# Side-chain swaps in a nanobody against a TonB-like protein

The surface covered by this nanobody lay on a TonB-like protein from Gallaecimonas pentaromativorans. It consisted mainly of strands and neighboring loops, mixing nonpolar side chains with polar and charged ones. All structures and binding outcomes here were computed, not measured.

Target sequence: MKRILLPALLALAGCSEQPEPQACQGLAACAAQMQQRVVSHADWVCHPELAQYLVVVTVRLDRQGQALGLGVSHSSGNSMVDNQSLEAVQQSLPLYEVSSLSDADFAEASEINFTFAGLDR

Starting nanobody: QVQLQESGGGLVQAGGSLRLSCVASGRTGSFDLDVWFRQAPGKERKFVAAIAGGVTIYAESVKGRFTISRDNAKNTVHLQMNSLKPEDTAVYYCHSWDEEPNVDYWGKGTQVTVSS

Predicted starting complex, target first:
Amino acid sequence: MKRILLPALLALAGCSEQPEPQACQGLAACAAQMQQRVVSHADWVCHPELAQYLVVVTVRLDRQGQALGLGVSHSSGNSMVDNQSLEAVQQSLPLYEVSSLSDADFAEASEINFTFAGLDR
Amino acid sequence: QVQLQESGGGLVQAGGSLRLSCVASGRTGSFDLDVWFRQAPGKERKFVAAIAGGVTIYAESVKGRFTISRDNAKNTVHLQMNSLKPEDTAVYYCHSWDEEPNVDYWGKGTQVTVSS
């Protein structure tokens, strides 16, 4: 089963802007939209003093984008950073973008690794 | 036993380029995540770039100037650093992670010094 590690979004967009709701088409566009929404809830990525940290949160999803499993799969070593990243994924649920995917694309997106990294400016 | 070794650091003039490499030994497969960090003297180590399955992430301070890539045949991760600035001066560390069995590896670091 392939895992998709989604990149962190641009610092300025992720820190100061809410993503506009929009339909996505296909795995790549939907993954990018999910990443943008998820990272927008992770305040810590915008703090320069936290730029040493990196967290991976893994989520398993049903077809409606609800979490069947959720956890920090790569800890930053800082419990506040880990918890805020976990909460950012929780606050983004349901990840409704997956409901628009084909069955083949959903099989690839049913387990997602979200990577949060400090955005040193 | 798995070991990571960085190379390619050195002294370069501002505006110049360097290419760092991180070679993994004691292992034949790719890692789930490969990362570059850097640490300037007296400062905390900071994220620079990451690559997983062809997807890349960059710190804002290096976006557009640095490129991370992976050569799976040589089990090597590269960091191409262009348009170098004095603030890029640091020890650069490679870091690799496997989710299963959830193991981290760190290199020993390579010095990059960018002079004005």
């Amino acid at each position: 089963m392939k895992r998709i590690l989604l990149p962190a979004l641009l610092a300025l967009a992720g820190c100061s802007e809410q993503p506009e709701p929009q339909a996505c088409q296909g795995l790549a566009a939907c993954a990018a939209q999910m990443q943008q929404r998820v990272v927008s809830h992770a305040d810590w990525v915008c703090h320069p003093e936290l730029a040493q940290y990196l967290v991976v949160v893994t989520v398993r999803l049903d077809r409606q984008g609800q979490a069947l499993g959720l956890g920090v799969s790569h800890s930053s070593g800082n419990s506040m950073v880990d918890n805020q990243s976990l909460e950012a994924v929780q606050q983004s649920l349901p990840l409704y973008e997956v409901s628009s995917l084909s069955d083949a694309d959903f099989a690839e997106a049913s387990e997602i690794n979200f990577t949060f990294a400090g955005l040193d400016r | 036993q798995v070991q990571l070794q960085e190379s390619g650091g050195g002294l370069v003039q501002a505006g110049g380029s360097l290419r760092l490499s991180c070679v993994a030994s004691g292992r034949t497969g790719s890692f789930d995540l490969d990362v570059w960090f850097r640490q300037a003297p007296g400062k905390e180590r900071k994220f620079v770039a990451a690559i997983a399955g062809g997807v890349t992430i960059y710190a804002e301070s290096v976006k557009g100037r640095f490129t991370i890539s992976r050569d799976n045949a040589k089990n090597t991760v590269h960091l191409q650093m262009n348009s170098l600035k004095p603030e890029d001066t640091a020890v650069y560390y490679c870091h690799s992670w496997d989710e299963e069995p959830n193991v981290d590896y760190w290199g020993k670091g390579t010095q990059v010094t960018v002079s004005s």

Residues are numbered sequentially along each chain, not by an antibody scheme. Each trial altered the best design so far, called the incumbent. The first incumbent, the starting nanobody, had no reliably predicted placement on the target.

## Isoleucine 57 to leucine

With isoleucine 57 swapped to leucine in CDR2, the nanobody was predicted to bind more strongly than the incumbent. A credible complex emerged, with Leu57 resting against target Pro7, Ala8 and Leu10. The two side chains are isomers, so branching probably mattered more than size. The swap was kept.

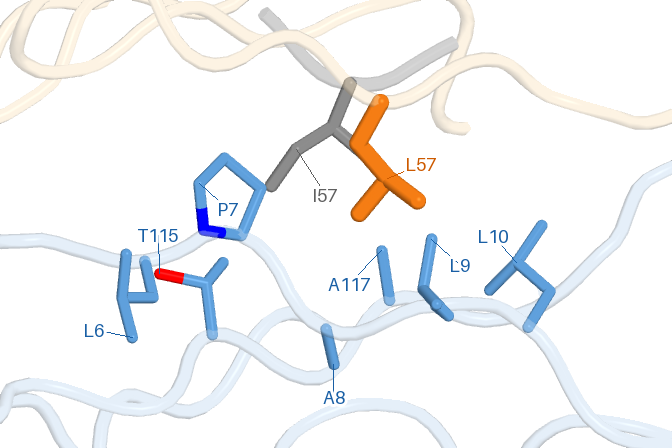
Isoleucine 57 to leucine near target Pro7, Ala8 and Leu10, with the old side chain gray, the new one orange and target residues blue. Each close-up shows one of several predicted models, with close polar atoms joined by dashes; a bond that most other predictions lack is treated as absent in the text.

## Leucine 57 to glutamine

Introduced into this binder, leucine 57 to glutamine was a large setback for predicted binding. Leucine had lain against target Pro7, Ala8 and Leu10, whereas the variant had no dependable placement. A polar amide presumably suited that nonpolar stretch poorly. Leu57 stayed.

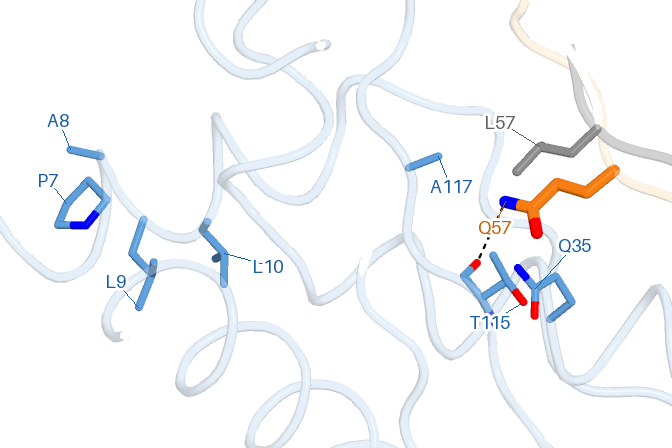
Leucine 57 to glutamine near target Pro7, Ala8 and Leu10.

## Glutamate 100 to aspartate

The glutamate 100 to aspartate variant, altered in CDR3, looked like a far worse binder than the incumbent in the prediction. Glu100 had only grazed target Arg3, yet shortening it left no convincing complex. So faint a contact did not explain the loss. Glu100 remained.

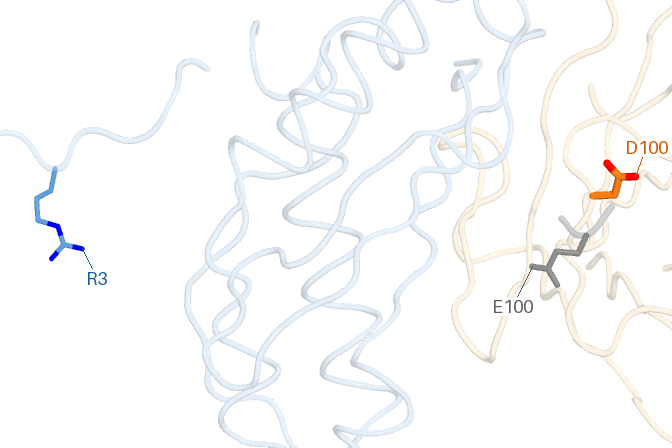
Glutamate 100 to aspartate near target Arg3.

## Tryptophan 97 to histidine

For tryptophan 97 to histidine in CDR3, the computed verdict was a large loss. Tryptophan had covered target Val56, Ser73 and His74 on the strands; with histidine, the binder's position became uncertain. The more polar ring may have been a poor partner for this patch. The swap was dropped.

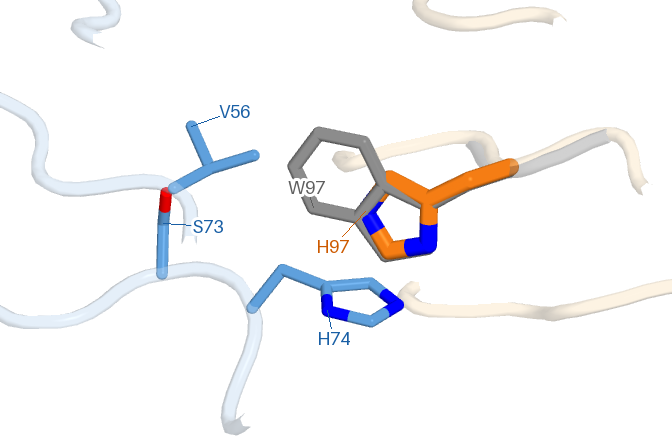
Tryptophan 97 to histidine, laid onto the earlier design's pose, near target Val56, Ser73 and His74.

## Glutamate 99 to aspartate

With glutamate 99 to aspartate in CDR3, predicted binding deteriorated sharply relative to the incumbent. Glu99 had leaned on target Arg3 and Ser73, forming a salt bridge with the arginine while lying near the like charge of target Glu111. Aspartate preserved the charge but gave no trustworthy complex, suggesting that reach mattered. Glu99 stayed.

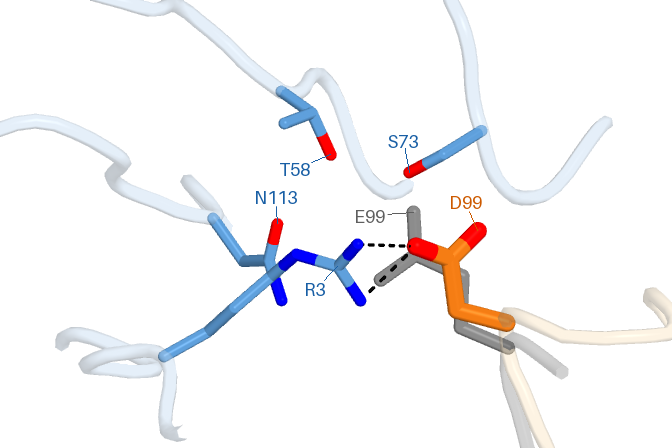
Glutamate 99 to aspartate near target Arg3, Thr58 and Ser73.

## Leucine 33 to isoleucine, alanine 52 to isoleucine and glutamate 99 to aspartate

Taken together, leucine 33 to isoleucine, alanine 52 to isoleucine and glutamate 99 to aspartate appeared to disfavor predicted binding strongly. In the incumbent, Leu33 of CDR1 met target Leu54, Ala52 of CDR2 met target Leu5, and Glu99 paired with target Arg3. The variant could not be placed reliably and was discarded. Because Asp99 had already been very costly alone, the other swaps could not be judged.

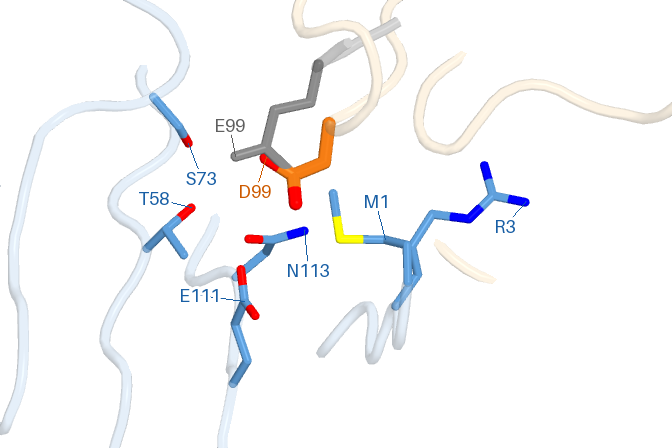
Glutamate 99 to aspartate near target Arg3, Ser73 and Glu111.

## Alanine 59 to threonine

The variant with alanine 59 swapped to threonine in CDR2 was predicted to bind more strongly than the incumbent. Alanine had merely brushed target Leu10, Leu119 and Asp120. Threonine, which carries a hydroxyl, hydrogen-bonded to the backbone of target Asp120, plausibly anchoring that loop. Binder Phe47 also settled against target Leu119, although binder Leu57 left target Leu10 and binder Ser61 lost its hydrogen bonding to target Asp120. Thr59 was carried forward.

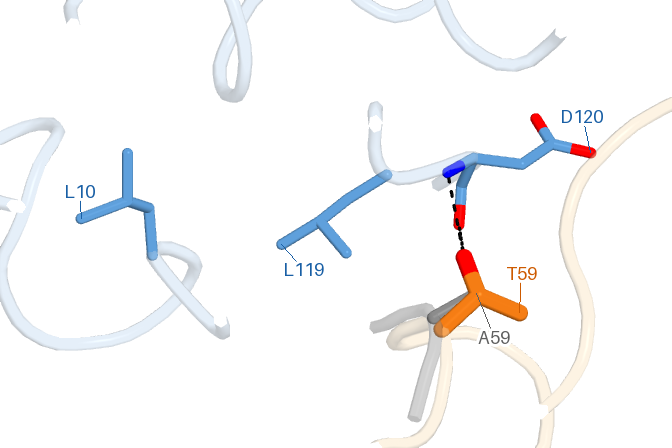
Alanine 59 to threonine near target Leu10, Leu119 and Asp120.

## Leucine 33 to arginine

Introduced into CDR1, leucine 33 to arginine was a severe setback for modelled binding. Leucine had nestled against target Leu54, and arginine yielded no reliable arrangement. Burying a charge against that nonpolar strand residue was probably costly. Leu33 remained.

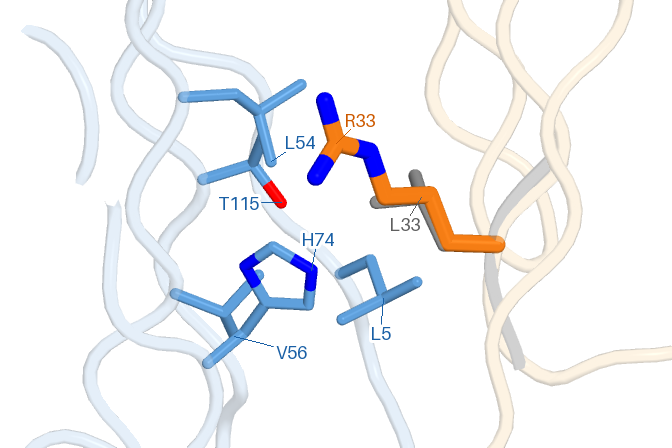
Leucine 33 to arginine, laid onto the earlier design's pose, near target Leu54, Val56 and Thr115.

## Leucine 33 to glutamate and aspartate 104 to proline

The variant combining leucine 33 to glutamate with aspartate 104 to proline looked like a much worse binder in the prediction. The incumbent's Leu33 had touched target Leu54, and its Asp104, in CDR3, had hydrogen-bonded to target His74. The variant found no clear placement. A buried charge or a proline-constrained backbone could have been responsible, and neither swap was kept.

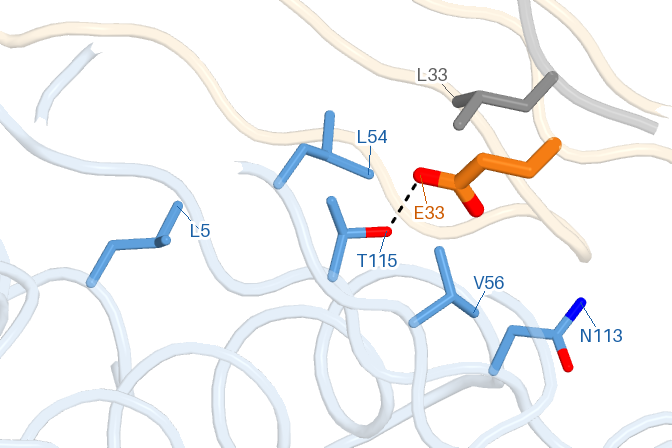
Leucine 33 to glutamate near target Leu54, Val56 and Thr115.

## Glutamate 99 to methionine

For glutamate 99 to methionine, the computed verdict was neutral. The salt bridge to target Arg3 disappeared, but so did the like-charge pairing with target Glu111. Methionine only skimmed target Thr58, Ser73, Glu111 and Asn113. Set beside the aspartate result, this suggested that length mattered more here than charge. The incumbent stood.

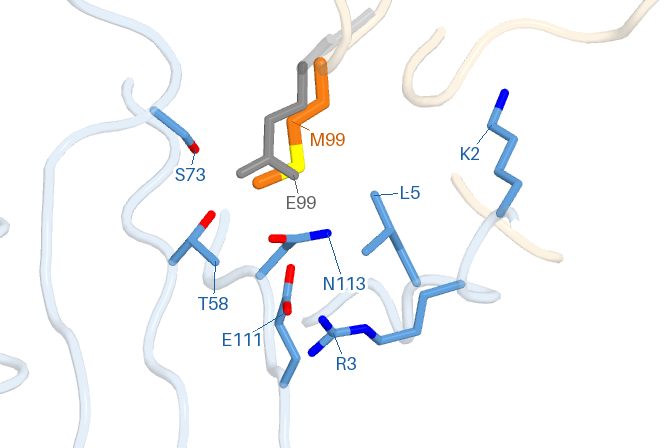
Glutamate 99 to methionine near target Arg3, Ser73 and Glu111.

## Tyrosine 58 to tryptophan

With tyrosine 58 to tryptophan in CDR2, predicted binding deteriorated. Tyrosine had made glancing contact with target Leu119; tryptophan did likewise and also grazed target Gln18. Binder Ser61 even gained a backbone hydrogen bond with target Asp120 and contact with target Arg121, so the contacts left the loss unexplained. Tyr58 stayed.

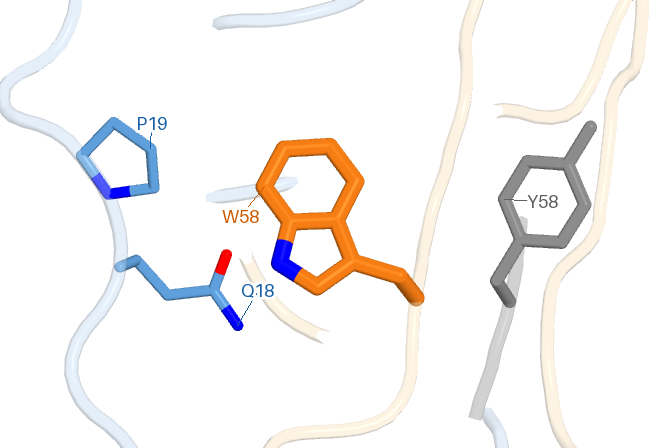
Tyrosine 58 to tryptophan near target Gln18 and Pro19.

## Valine 55 to isoleucine

Taken on its own, valine 55 to isoleucine in CDR2 appeared neutral for predicted binding. Valine had sat against target Pro7, while isoleucine lightly touched target Leu5 and Pro7. The extra carbon apparently added no useful packing, and the swap was not adopted.

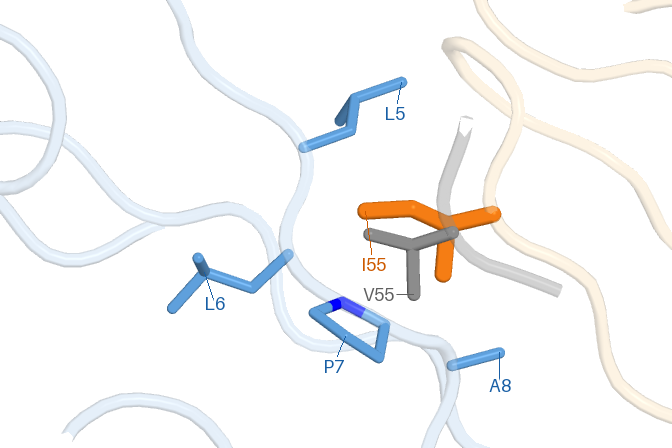
Valine 55 to isoleucine near target Leu5 and Pro7.

## Tryptophan 97 to leucine

The tryptophan 97 to leucine variant was predicted to bind about as strongly as the incumbent. Leucine kept the contact with target His74 but not those with target Val56 and Ser73. Binder Glu99 lost its salt bridge, and binder Asp104 exchanged its hydrogen bond to target His74 for packing. Since leucine was tolerated where histidine was not, hydrophobic character seemed more important than an aromatic ring. Trp97 remained.

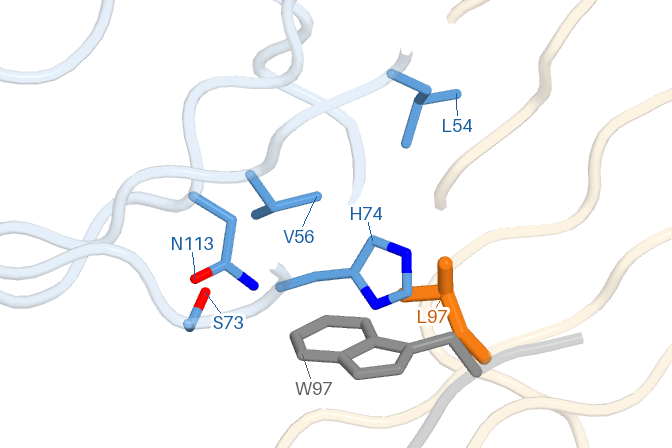
Tryptophan 97 to leucine near target Val56, Ser73 and His74.

## Threonine 59 to histidine

Introduced into this binder, threonine 59 to histidine was a major setback for predicted binding. Histidine pressed against target Leu119 and Asp120, and binder Glu60 gained a backbone hydrogen bond with target Leu119. However, threonine's hydrogen bond to the target Asp120 backbone was gone, and added bulk apparently could not replace it. Thr59 stayed.

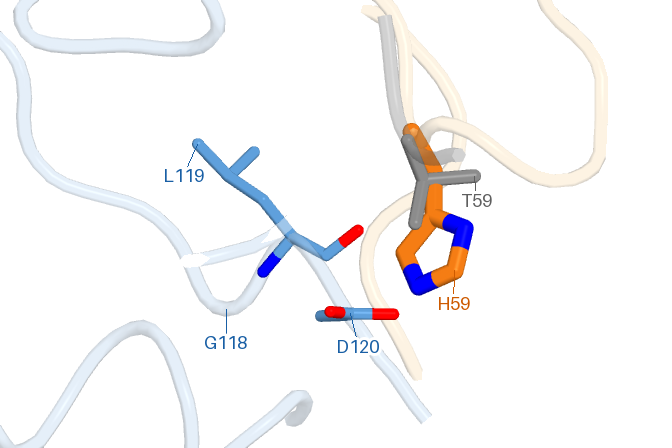
Threonine 59 to histidine near target Gly118, Leu119 and Asp120.

## Valine 55 to phenylalanine and glutamate 99 to methionine

The variant pairing valine 55 to phenylalanine with glutamate 99 to methionine looked like a better binder than the incumbent in the prediction. Where valine had met target Pro7, the larger ring also reached target Ile4, Leu6 and the helix residue Ala31. Met99 lay against target Arg3 and Ser73, without the former salt bridge. Methionine alone had been neutral, which pointed to phenylalanine's wider nonpolar contact, though the swaps may have cooperated. Both were kept.

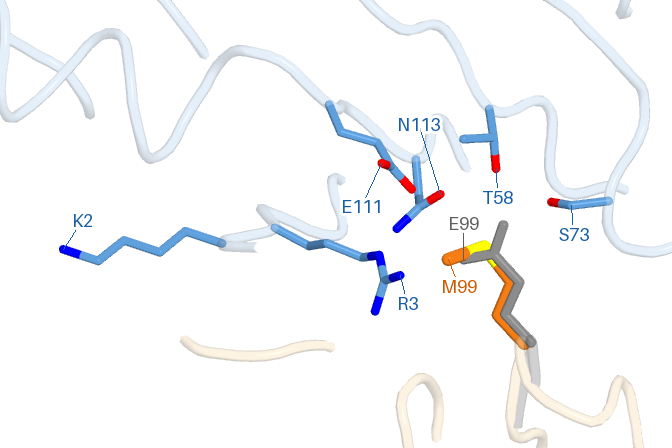
Glutamate 99 to methionine near target Arg3, Thr58 and Ser73.

## Asparagine 102 to glutamate

For asparagine 102 to glutamate in CDR3, the predicted verdict was neutral. Either side chain just brushed target Ser73, consistent with a peripheral position. Target His74 switched its hydrogen bond from binder Asp104 to binder His95. The incumbent was retained.

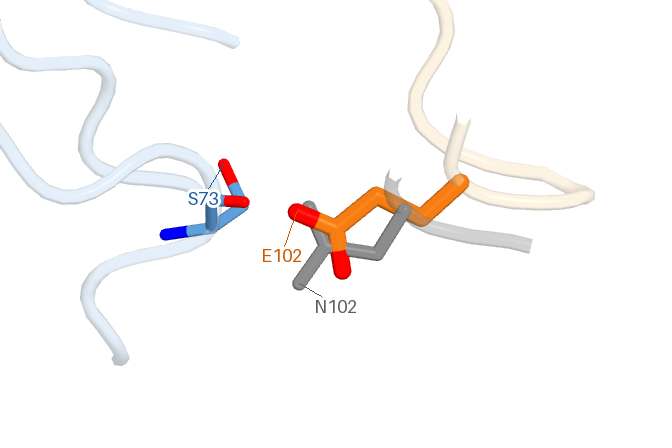
Asparagine 102 to glutamate near target Ser73.

## Alanine 52 to aspartate, histidine 95 to phenylalanine and aspartate 98 to valine

With alanine 52 to aspartate in CDR2, plus histidine 95 to phenylalanine and aspartate 98 to valine in CDR3, predicted binding improved. Phe95 packed against target His74, which histidine had scarcely reached. Asp52 gave up alanine's contact with target Pro7, and position 98 had no persistent target contact before or after.

Elsewhere, binder Thr59 gained packing with target Leu119, and binder Phe55 left target Leu6. At target Asp120, a backbone-to-backbone hydrogen bond with binder Glu60 replaced earlier bonds from the backbones of binder Glu60 and Ser61. No swap was isolated, so none could be credited individually. All were kept.

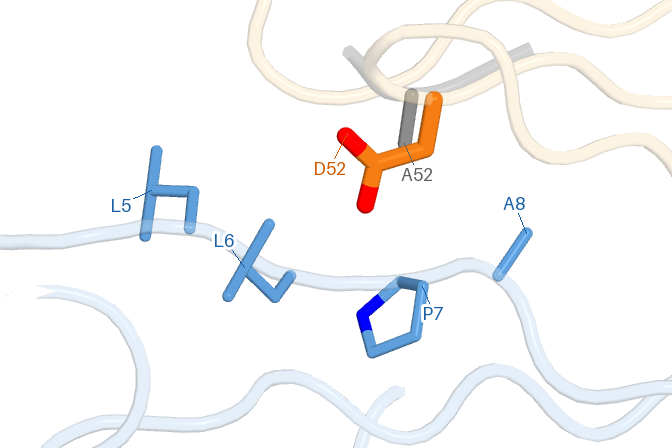
Alanine 52 to aspartate near target Leu5, Leu6, Pro7 and Ala8.

## The resulting nanobody

The best design overall: QVQLQESGGGLVQAGGSLRLSCVASGRTGSFDLDVWFRQAPGKERKFVAAIDGGFTLYTESVKGRFTISRDNAKNTVHLQMNSLKPEDTAVYYCFSWVMEPNVDYWGKGTQVTVSS

It differed from the start by Asp52, Phe55, Leu57, Thr59, Phe95, Val98 and Met99. Its predicted binding was far better, and its interface was modelled with confidence.

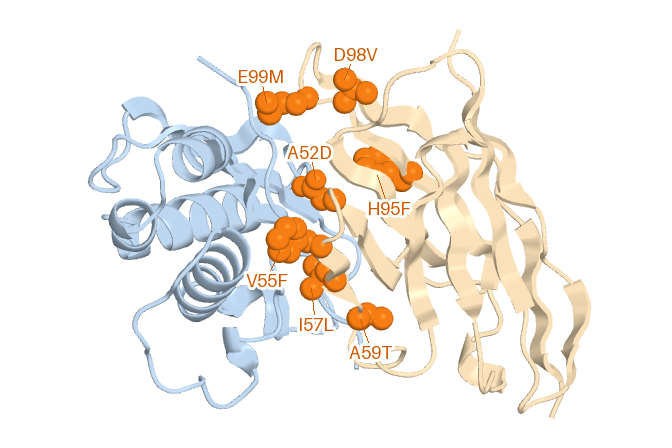
The whole final complex, with the target pale blue, the binder pale orange and side chains that differ from the start as orange spheres.

## What this target wants from a binder

On the strands, the predictions favored hydrophobic cover. Binder Leu33, Val35, Phe37 and Phe47 gathered around target Leu54, while binder Phe95 and Trp97 met target His74. Leucine also served at position 97, and position 99 suited a long side chain, charged or not. Binder Asp104 hydrogen-bonded to target His74, though that bond appeared replaceable.

At the target loop from Leu119 to Arg121, they favored a small hydrogen-bonding residue at binder position 59, supported by the backbones of binder Glu60 and Ser61. Framework Lys46 added a salt bridge to target Asp120. Nonpolar residues were favored at binder positions 55 and 57: phenylalanine reaching target Ala31, and leucine, although its early contacts were not among those of the final interface.

The predictions argued against arginine at binder position 33, glutamine at 57, tryptophan at 58, histidine at 59 or 97, and shortening to aspartate at 99 or 100.